A tryptophan, one of a pair lying a helical turn apart, marks the edge of a largely nonpolar site on the reverse transcriptase zinc-binding domain-containing protein from Setaria. An 86-residue minibinder lays its strands across the helices there. All structures and outcomes here are computed: they are plausible predictions that no experiment has checked.

Target sequence: MAIHCYNCVLCNGAVEESMFHLFFTCQFSEVCWEYLGIVWNTTAQPTDMVIEAKQNFGSSAFREIMITGCWGIWCHRNAIIFDSAGISLVTWKATFREELSNTIIRAKPSLKAFLNPWLCNLN

Starting binder: MKVEVTNKNGDRAIIEIDEENPSNVTILSDNALPAMAMAIGDGLYMLMKRIEFDGYIDLLLIRIDPETREAEVILDPDGDLEATVL

Structure prediction before any mutation:
């Protein structure tokens, strides 16, 4: 029997993993986005969903925040699968802050000027 | 599929997306490292950080129109990036 599919490890295997589920509809991921102040209309087409979320979030840095959030979810999923980690919002928060800080270091000035205070006020 | 992304200064990168395995993305530029991309649906691709930790700071959302096959960078607040399918 070949092992070639995963059910989502972030929702205790309740749903077959897809990238859309992992990032946007999983219960764990919804908590991550709530922490960041991002709301997804997951019934819209993906492009419309992203545009709507950007409009509601109201920041020119939305793309960087969104993708860093997704990267943190991906890293956490991998740590559970490959390193026997437990599900932990605290771990995801730490990964998010570290990765966004790395993005800020190399960012153009206008992006730094927004993200530095935003990240400092994130708690 | 290959997508060229350029900025106002004439800098460019070529991104190769394997439509059958969209998590396989290569950035074909002089200094580019492999990136990871995820197909989100309806031709939308989210380019994530490079696999190596020394990350690139320009994270991208690219949409390929499923009918016209034209490319667009999504959420580009400065309007300085253009994407073209090669």
């Amino acid at each position: 029997m070949a092992i070639h599919c995963y059910n989502c490890v972030l929702c205790n295997g309740a749903v077959e993993e897809s990238m859309f589920h992992l990032f946007f509809t999983c219960q764990f991921s919804e908590v991550c986005w709530e922490y960041l102040g991002i709301v997804w209309n997951t019934t819209a087409q993906p492009t419309d969903m992203v545009i709507e979320a950007k409009q509601n979030f109201g920041s020119s840095a939305f793309r960087e925040i969104m993708i860093t959030g997704c990267w943190g979810i991906w890293c956490h999923r991998n740590a559970i699968i490959f390193d026997s980690a437990g599900i932990s919002l605290v771990t995801w928060k730490a990964t998010f802050r570290e990765e966004l800080s790395n993005t800020i270091i190399r960012a153009k000035p206008s992006l730094k000027a927004f993200l530095n205070p935003w990240l400092c006020n994130l708690n | 599929m290959k997508v060229e992304v350029t900025n106002k200064n004439g800098d460019r990168a070529i991104i190769e997306i394997d439509e059958e395995n969209p998590s396989n993305v290569t950035i074909l530029s002089d200094n580019a490292l492999p990136a990871m991309a995820m197909a989100i649906g309806d031709g939308l691709y989210m380019l994530m950080k490079r696999i190596e930790f020394d990350g690139y700071i320009d994270l991208l959302l690219i949409r390929i129109d499923p009918e016209t096959r034209e490319a667009e960078v999504i959420l580009d607040p400065d309007g300085d990036l253009e994407a073209t399918v090669l």

At the start, the binder's Met36, Met38 and Ile40 cover the target's Trp74, Met19, Phe20, Phe23 and Phe24. Binder Met46, Met48 and Leu59 converge on target Ile67, with Leu61 on neighbouring Met66. Around the rim, binder aspartates pair with the target's Arg106 and Lys108. Every mutation is in the binder, and each variant is made from and compared with the current lead, initially this design.

Leu47Trp + Leu61Trp gives a much poorer predicted binder. Position 47 has no steady target contact with either side chain. At 61, the tryptophan keeps the leucine's contact with target Met66 and adds Phe24 and Val50. Touching more of the target is no guarantee of a good fit, and either bulky ring could be straining the interface or the binder's fold.

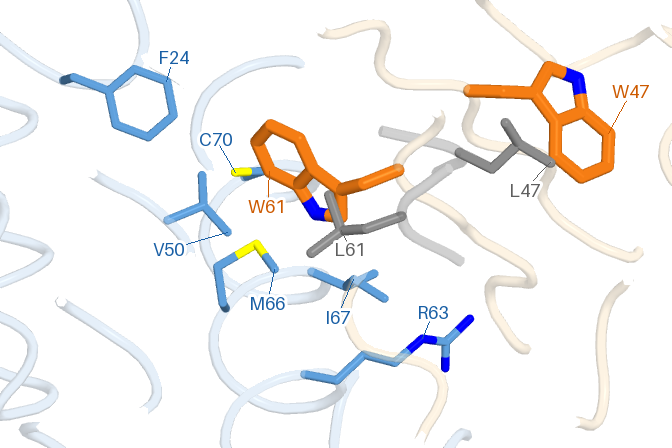
Leu61Trp and Leu47Trp with target Phe24, Val50, Met66 and Ile67; in the close-ups, old side chains are gray, new ones orange and target residues blue. Here and below, any dashes link polar atoms that lie close in one sampled model; the text counts only contacts that most of the models share.

Ile57Lys + Leu61Lys is predicted to be strongly deleterious, and the model cannot place the binder reliably. Ile57 had no steady contact, whereas Leu61 lay against target Met66. Putting a charge into that nonpolar patch is a plausible cause, though the two lysines cannot be judged separately.

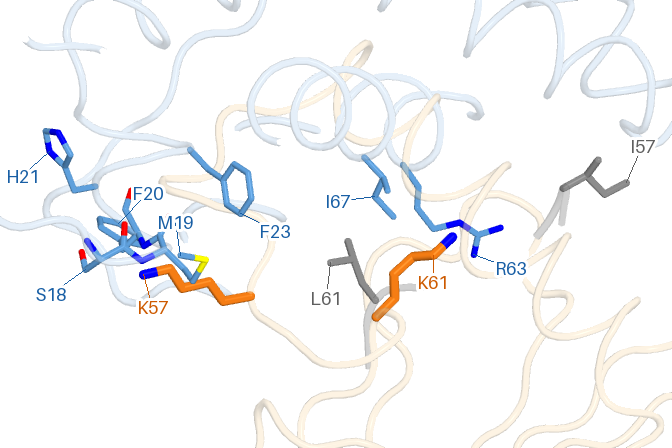
Ile57Lys and Leu61Lys laid onto the earlier design's pose, with target Phe20, Phe23, Arg63 and Ile67.

Ile57Met + Arg63Glu is predicted to be neutral. The methionine only grazes target Glu99. The binder's Glu63 rests on target Thr47, as the arginine did, and adds a hydrogen bond to it. This spot seems to accept either charge, and the starting design remains the current lead.

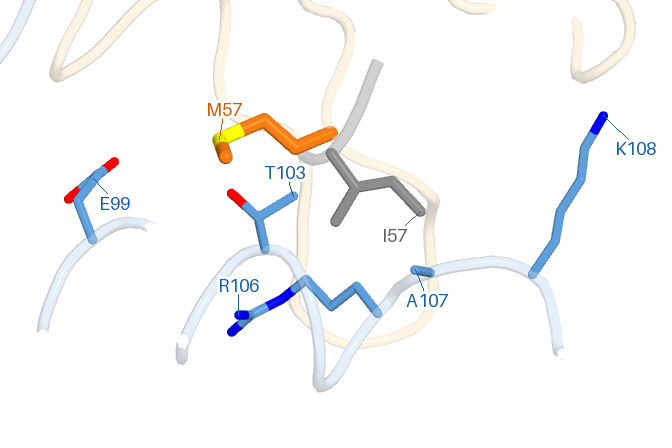
Ile57Met with target Glu99, Thr103 and Arg106.

With Ile40Ala + Pro77Lys, the design is a far poorer predicted binder and has no dependable pose. Ile40 had covered target Phe20 and Phe24, which alanine is probably too short to do. Pro77 only brushed target Ser60, but replacing it could also loosen its loop.

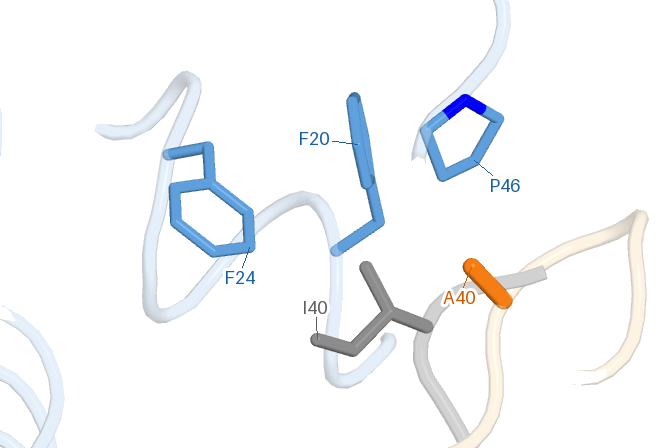
Ile40Ala laid onto the earlier design's pose, with target Phe20, Phe24 and Pro46.

Leu59Phe + Leu60Ala makes a better predicted binder. Where Leu59 met only Ile67, the phenylalanine lies against the target's Arg63, Glu64, Ile67 and Thr103. A flat ring suits a surface made partly from the carbon stems of polar side chains. Position 60 stays marginal, brushing Ile67 but no longer Arg63. The ring is the likelier contributor, although it is not tested alone, and both mutations enter the current lead.

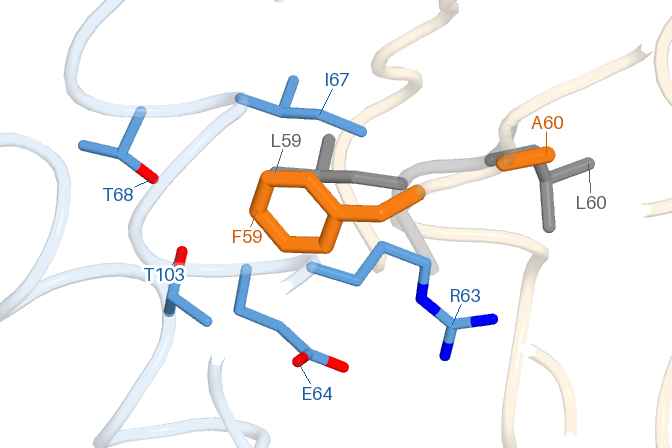
Leu59Phe and Leu60Ala with target Arg63, Glu64, Ile67 and Thr103.

Ile57Thr + Gly79Asp is predicted to be beneficial. Thr57 lightly touches target Glu99 and Thr103, and position 79 remains without a steady contact. Elsewhere, binder Glu52 gains packing and a salt bridge with target Arg106, while binder Leu75 loses its backbone hydrogen bond to target Arg63. The gain may therefore be indirect. Both mutations are carried forward.

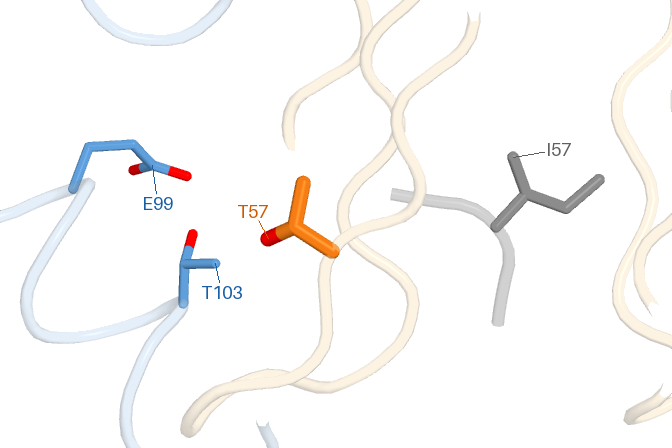
Ile57Thr with target Glu99 and Thr103, the old binder laid onto the new pose.

Thr6Lys + Ile74Val yields a poorer predicted binder. Position 6 stays off the target. Val74 picks up target Thr47, where the isoleucine had no steady contact, but binder Pro34 comes away from target Trp71. That may be an unfavorable trade, though the contacts do not show which mutation is responsible.

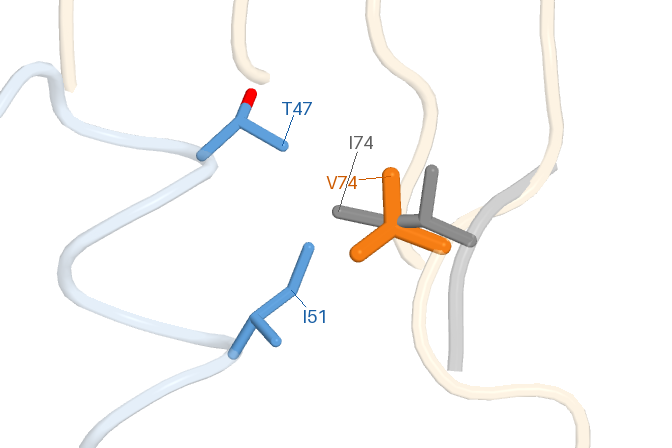
Ile74Val with target Thr47 and Ile51.

Asp58Met, on its own, is predicted to be beneficial and joins the current lead. Neither side chain steadily touches the target, and the binder actually gives up the packing of Leu44 on Pro46 and of Glu52 on Arg106. The contacts do not explain the gain. Methionine generally suits a strand better than aspartate, so it may steady the strand that carries Phe59.

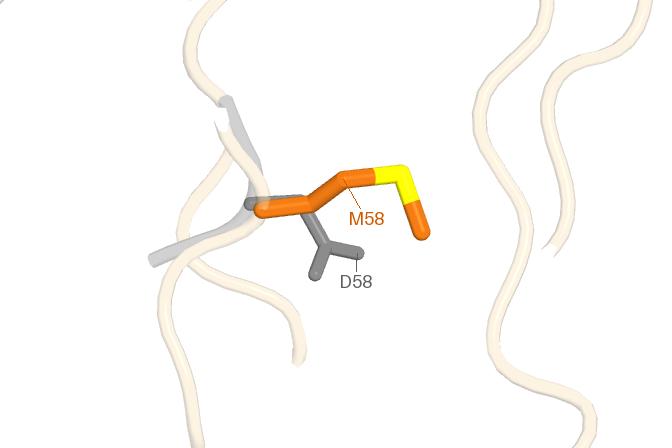
Asp58Met, with no target residue close enough to be drawn.

For Gly41Leu + Ala60Trp, the prediction is strongly deleterious. Gly41 only skimmed target Pro46, while the leucine presses on Phe20, Phe24, Pro46 and Met49. Trp60 merely grazes Ile67. Despite some gains elsewhere, binder Pro34 and Met36 lose target Trp71 and Trp74, and binder Asp42 loses Pro46. The added bulk may lever the binder away from the tryptophans.

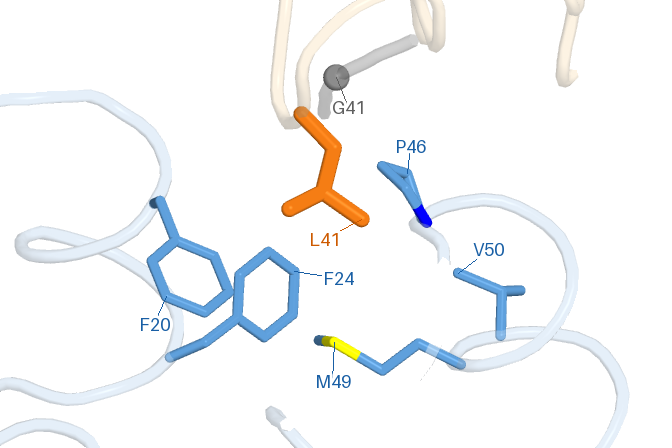
Gly41Leu with target Phe20, Phe24, Pro46 and Met49.

Ala35Leu + Ala60Gly is a poorer predicted binder. Leu35 loses the alanine's faint touch on target Trp71, while Gly60 stays at the fringe of Arg63 and Ile67. The pose shifts, bringing new contacts with target Phe20, Phe23 and Phe24 but taking binder Pro34, Met36 and Met38 off Trp71, Trp74 and Met19, respectively. The phenylalanines apparently do not make up for that loss.

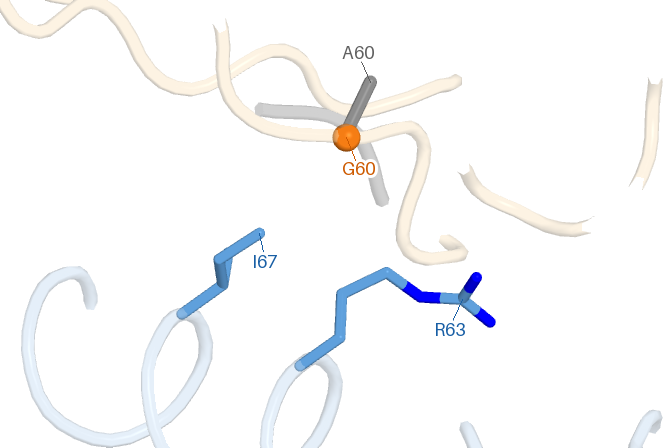
Ala60Gly with target Arg63 and Ile67.

Phe59Gly + Leu81His is predicted to be highly deleterious. Without the ring, the broad contact at 59 shrinks to a light touch on target Arg63 and Ile67. His81 hydrogen-bonds to Arg63, which the leucine only brushed, and binder Asp11 replaces Asp54 in pairing with Arg106. Binder Met38 also loses Trp74, and Met46 loses Phe23. The new polar contacts seem a poor substitute for the missing packing.

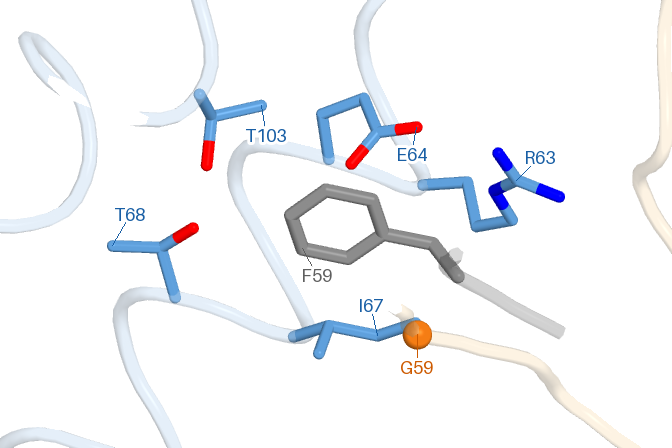
Phe59Gly with target Arg63, Glu64, Ile67 and Thr103.

Asp42Asn + Asp54Glu leaves predicted binding essentially unchanged. Asn42 stays on target Pro46 and adds a hydrogen bond to Gln45. Glu54 keeps the aspartate's salt bridge and backbone hydrogen bond with Arg106. These conservative mutations preserve the existing contacts, and neither is kept.

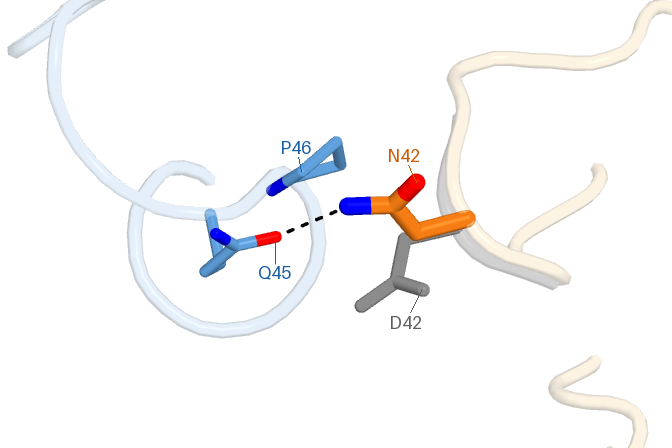
Asp42Asn with target Gln45 and Pro46.

The variant Ala35Asn + Leu44Arg is a much poorer predicted binder. Asn35 no longer reaches target Trp71, and Arg44 abandons the leucine's contact with Val50, a nonpolar partner ill suited to a charge. The binder shifts, with Met38 sliding from target Phe23 and Trp74 to Phe20 and Phe24, and Ile40 from Phe24 to Pro46. Either mutation could be driving the slip.

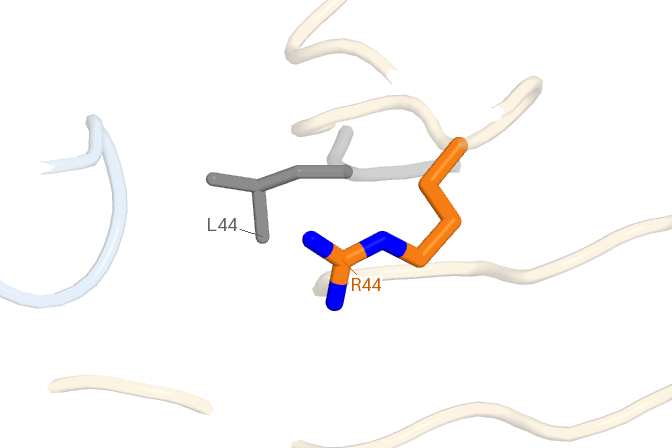
Ala35Asn + Leu44Arg at position 44, with the old binder laid onto the new pose and no target residue close enough to be drawn.

Asp78Ser is predicted to be neutral. The aspartate lay against target Lys108 and formed a salt bridge with it, whereas the serine hardly reaches it; binder Leu75 meanwhile gains Val50. The ion pair appears dispensable, as solvent-exposed ones often are. The current lead keeps Asp78.

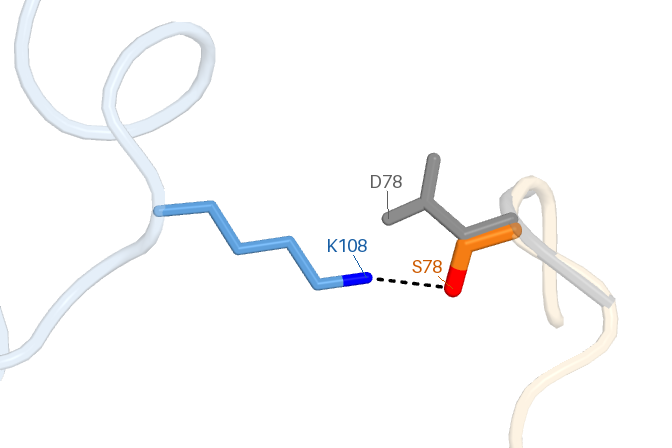
Asp78Ser with target Lys108.

Arg50Tyr + Asp54Thr gives neither a better nor a poorer predicted binder. Tyr50 loses the arginine's salt bridge to target Glu99. Thr54 loses the one to Arg106 but retains the backbone hydrogen bond, which needs no particular side chain. These rim charges also seem to contribute little, and the current lead stands.

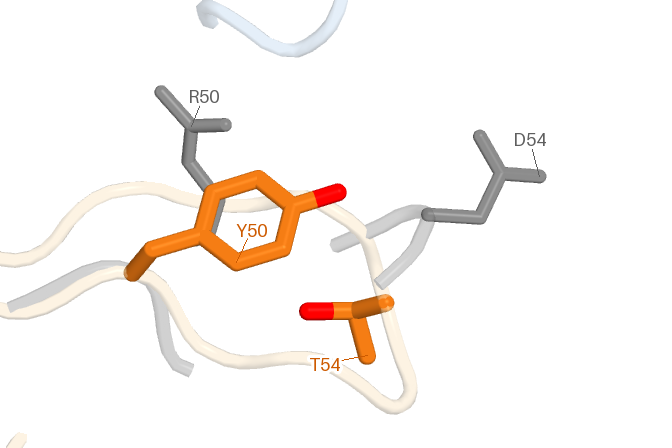
Arg50Tyr and Asp54Thr, with the old binder laid onto the new pose and no target residue close enough to be drawn.

Asp42Met + Thr57Leu is predicted to be severely deleterious, with no reliable placement of the binder. Asp42 had rested on target Pro46, and Thr57 had skimmed Glu99 and Thr103. Since isoleucine and methionine were both accommodated at 57, suspicion falls more on 42, whose loop may need a small polar residue such as aspartate or asparagine. The pairing leaves that uncertain.

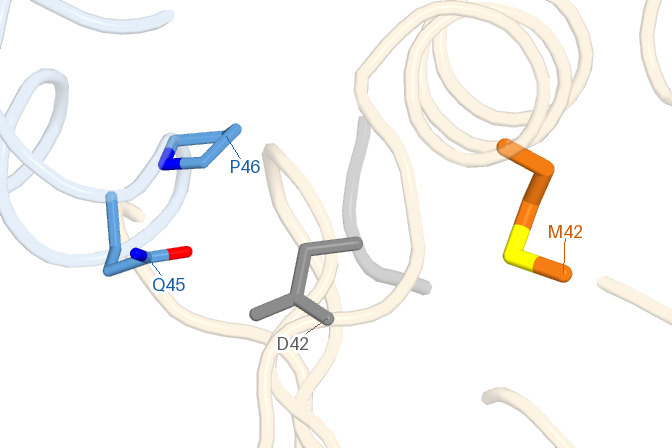
Asp42Met laid onto the earlier design's pose, with target Gln45 and Pro46.

Met36His comes out neutral in the prediction and is not kept. The methionine spanned target Cys70, Trp71 and Trp74, while the histidine holds only Trp71. Binder Met38 takes up Cys70 and Trp71, and Ile40 gains a backbone hydrogen bond with Phe20. These adjustments may offset the losses, which include Pro34 on Trp71, Met38 on Met19 and Leu44 on Val50.

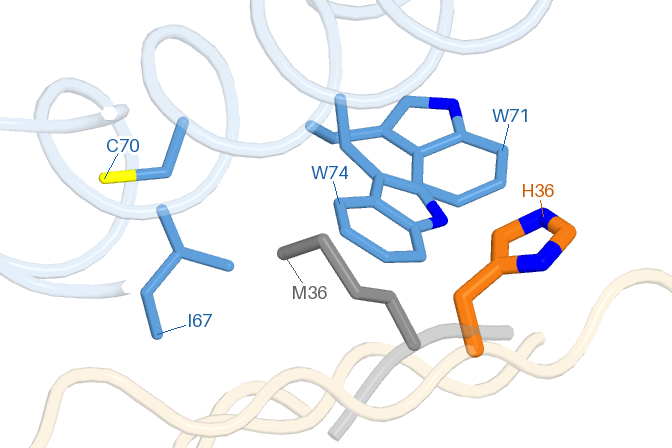
Met36His with target Ile67, Cys70, Trp71 and Trp74.

Phe59Trp + Leu75Val produces a far poorer predicted binder. The tryptophan only grazes target Ile67, losing the broad seat the phenylalanine had, and Val75 trades the leucine's contacts with Lys54 and Phe62 for Arg63. The pose shifts, and although the binder gains contacts around Pro46 and Thr47, its Met46 leaves Ile67 and its Pro34 leaves Trp71. The larger ring may not fit, or the valine may be too short.

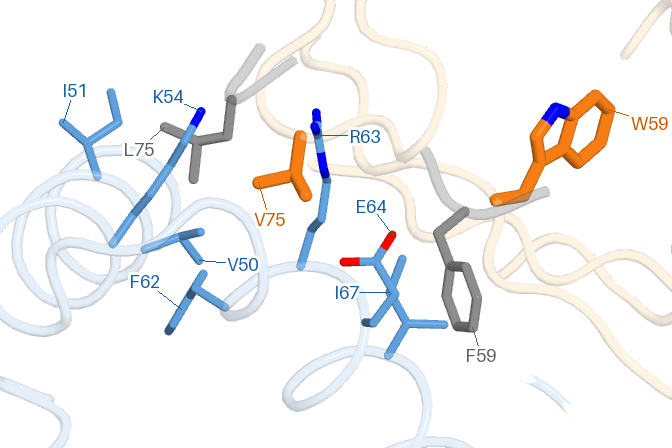
Phe59Trp and Leu75Val with target Lys54, Phe62, Arg63, Glu64 and Ile67.

The best design carries Ile57Thr + Asp58Met + Leu59Phe + Leu60Ala + Gly79Asp. It is a far better predicted binder than the starting design, and its interface is modelled with confidence.

Final binder: MKVEVTNKNGDRAIIEIDEENPSNVTILSDNALPAMAMAIGDGLYMLMKRIEFDGYTMFALIRIDPETREAEVILDPDDDLEATVL

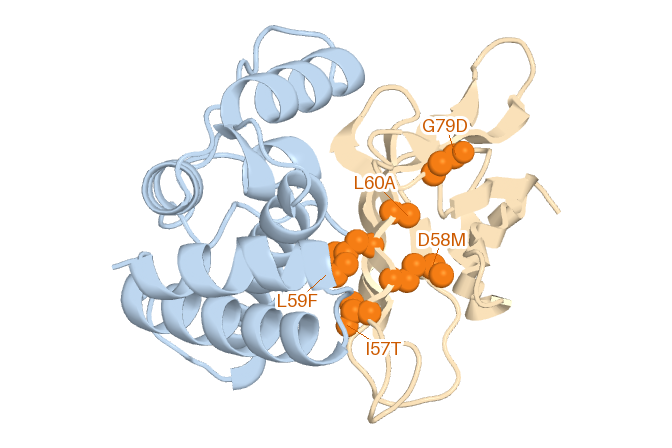
The whole final complex, with the target pale blue, the binder pale orange and side chains that differ from the start as orange spheres.

The predictions favor a continuous nonpolar face centred on target Ile67, supplied by binder Met46, Met48, Phe59 and Leu61. Phenylalanine is the best-supported choice at 59, where variants carrying glycine or tryptophan are much poorer. Medium-sized aliphatic side chains are favored at 40, 44, 61 and 75, against target Phe24, Val50, Met66 and the Lys54 and Phe62 patch, respectively, though that evidence comes from paired mutations. Binder Pro34, Met36 and Met38 should together keep Trp71 and Trp74 covered: many poorer variants lose contact there, while histidine at 36 is tolerated with Met38 helping to cover Trp71.

Behind the contact face, the predictions favor methionine over aspartate at 58. The rim is more forgiving, and the salt bridges from binder positions 50, 54 and 78 appear optional. The changes to avoid, on this modelled evidence, are charges at 44 or 61, truncation at 40 or 59, added bulk at 35, 41 or 60, and probably a long nonpolar side chain at 42. New contacts are not worth having if they pull the binder off Ile67 or leave the tryptophans bare.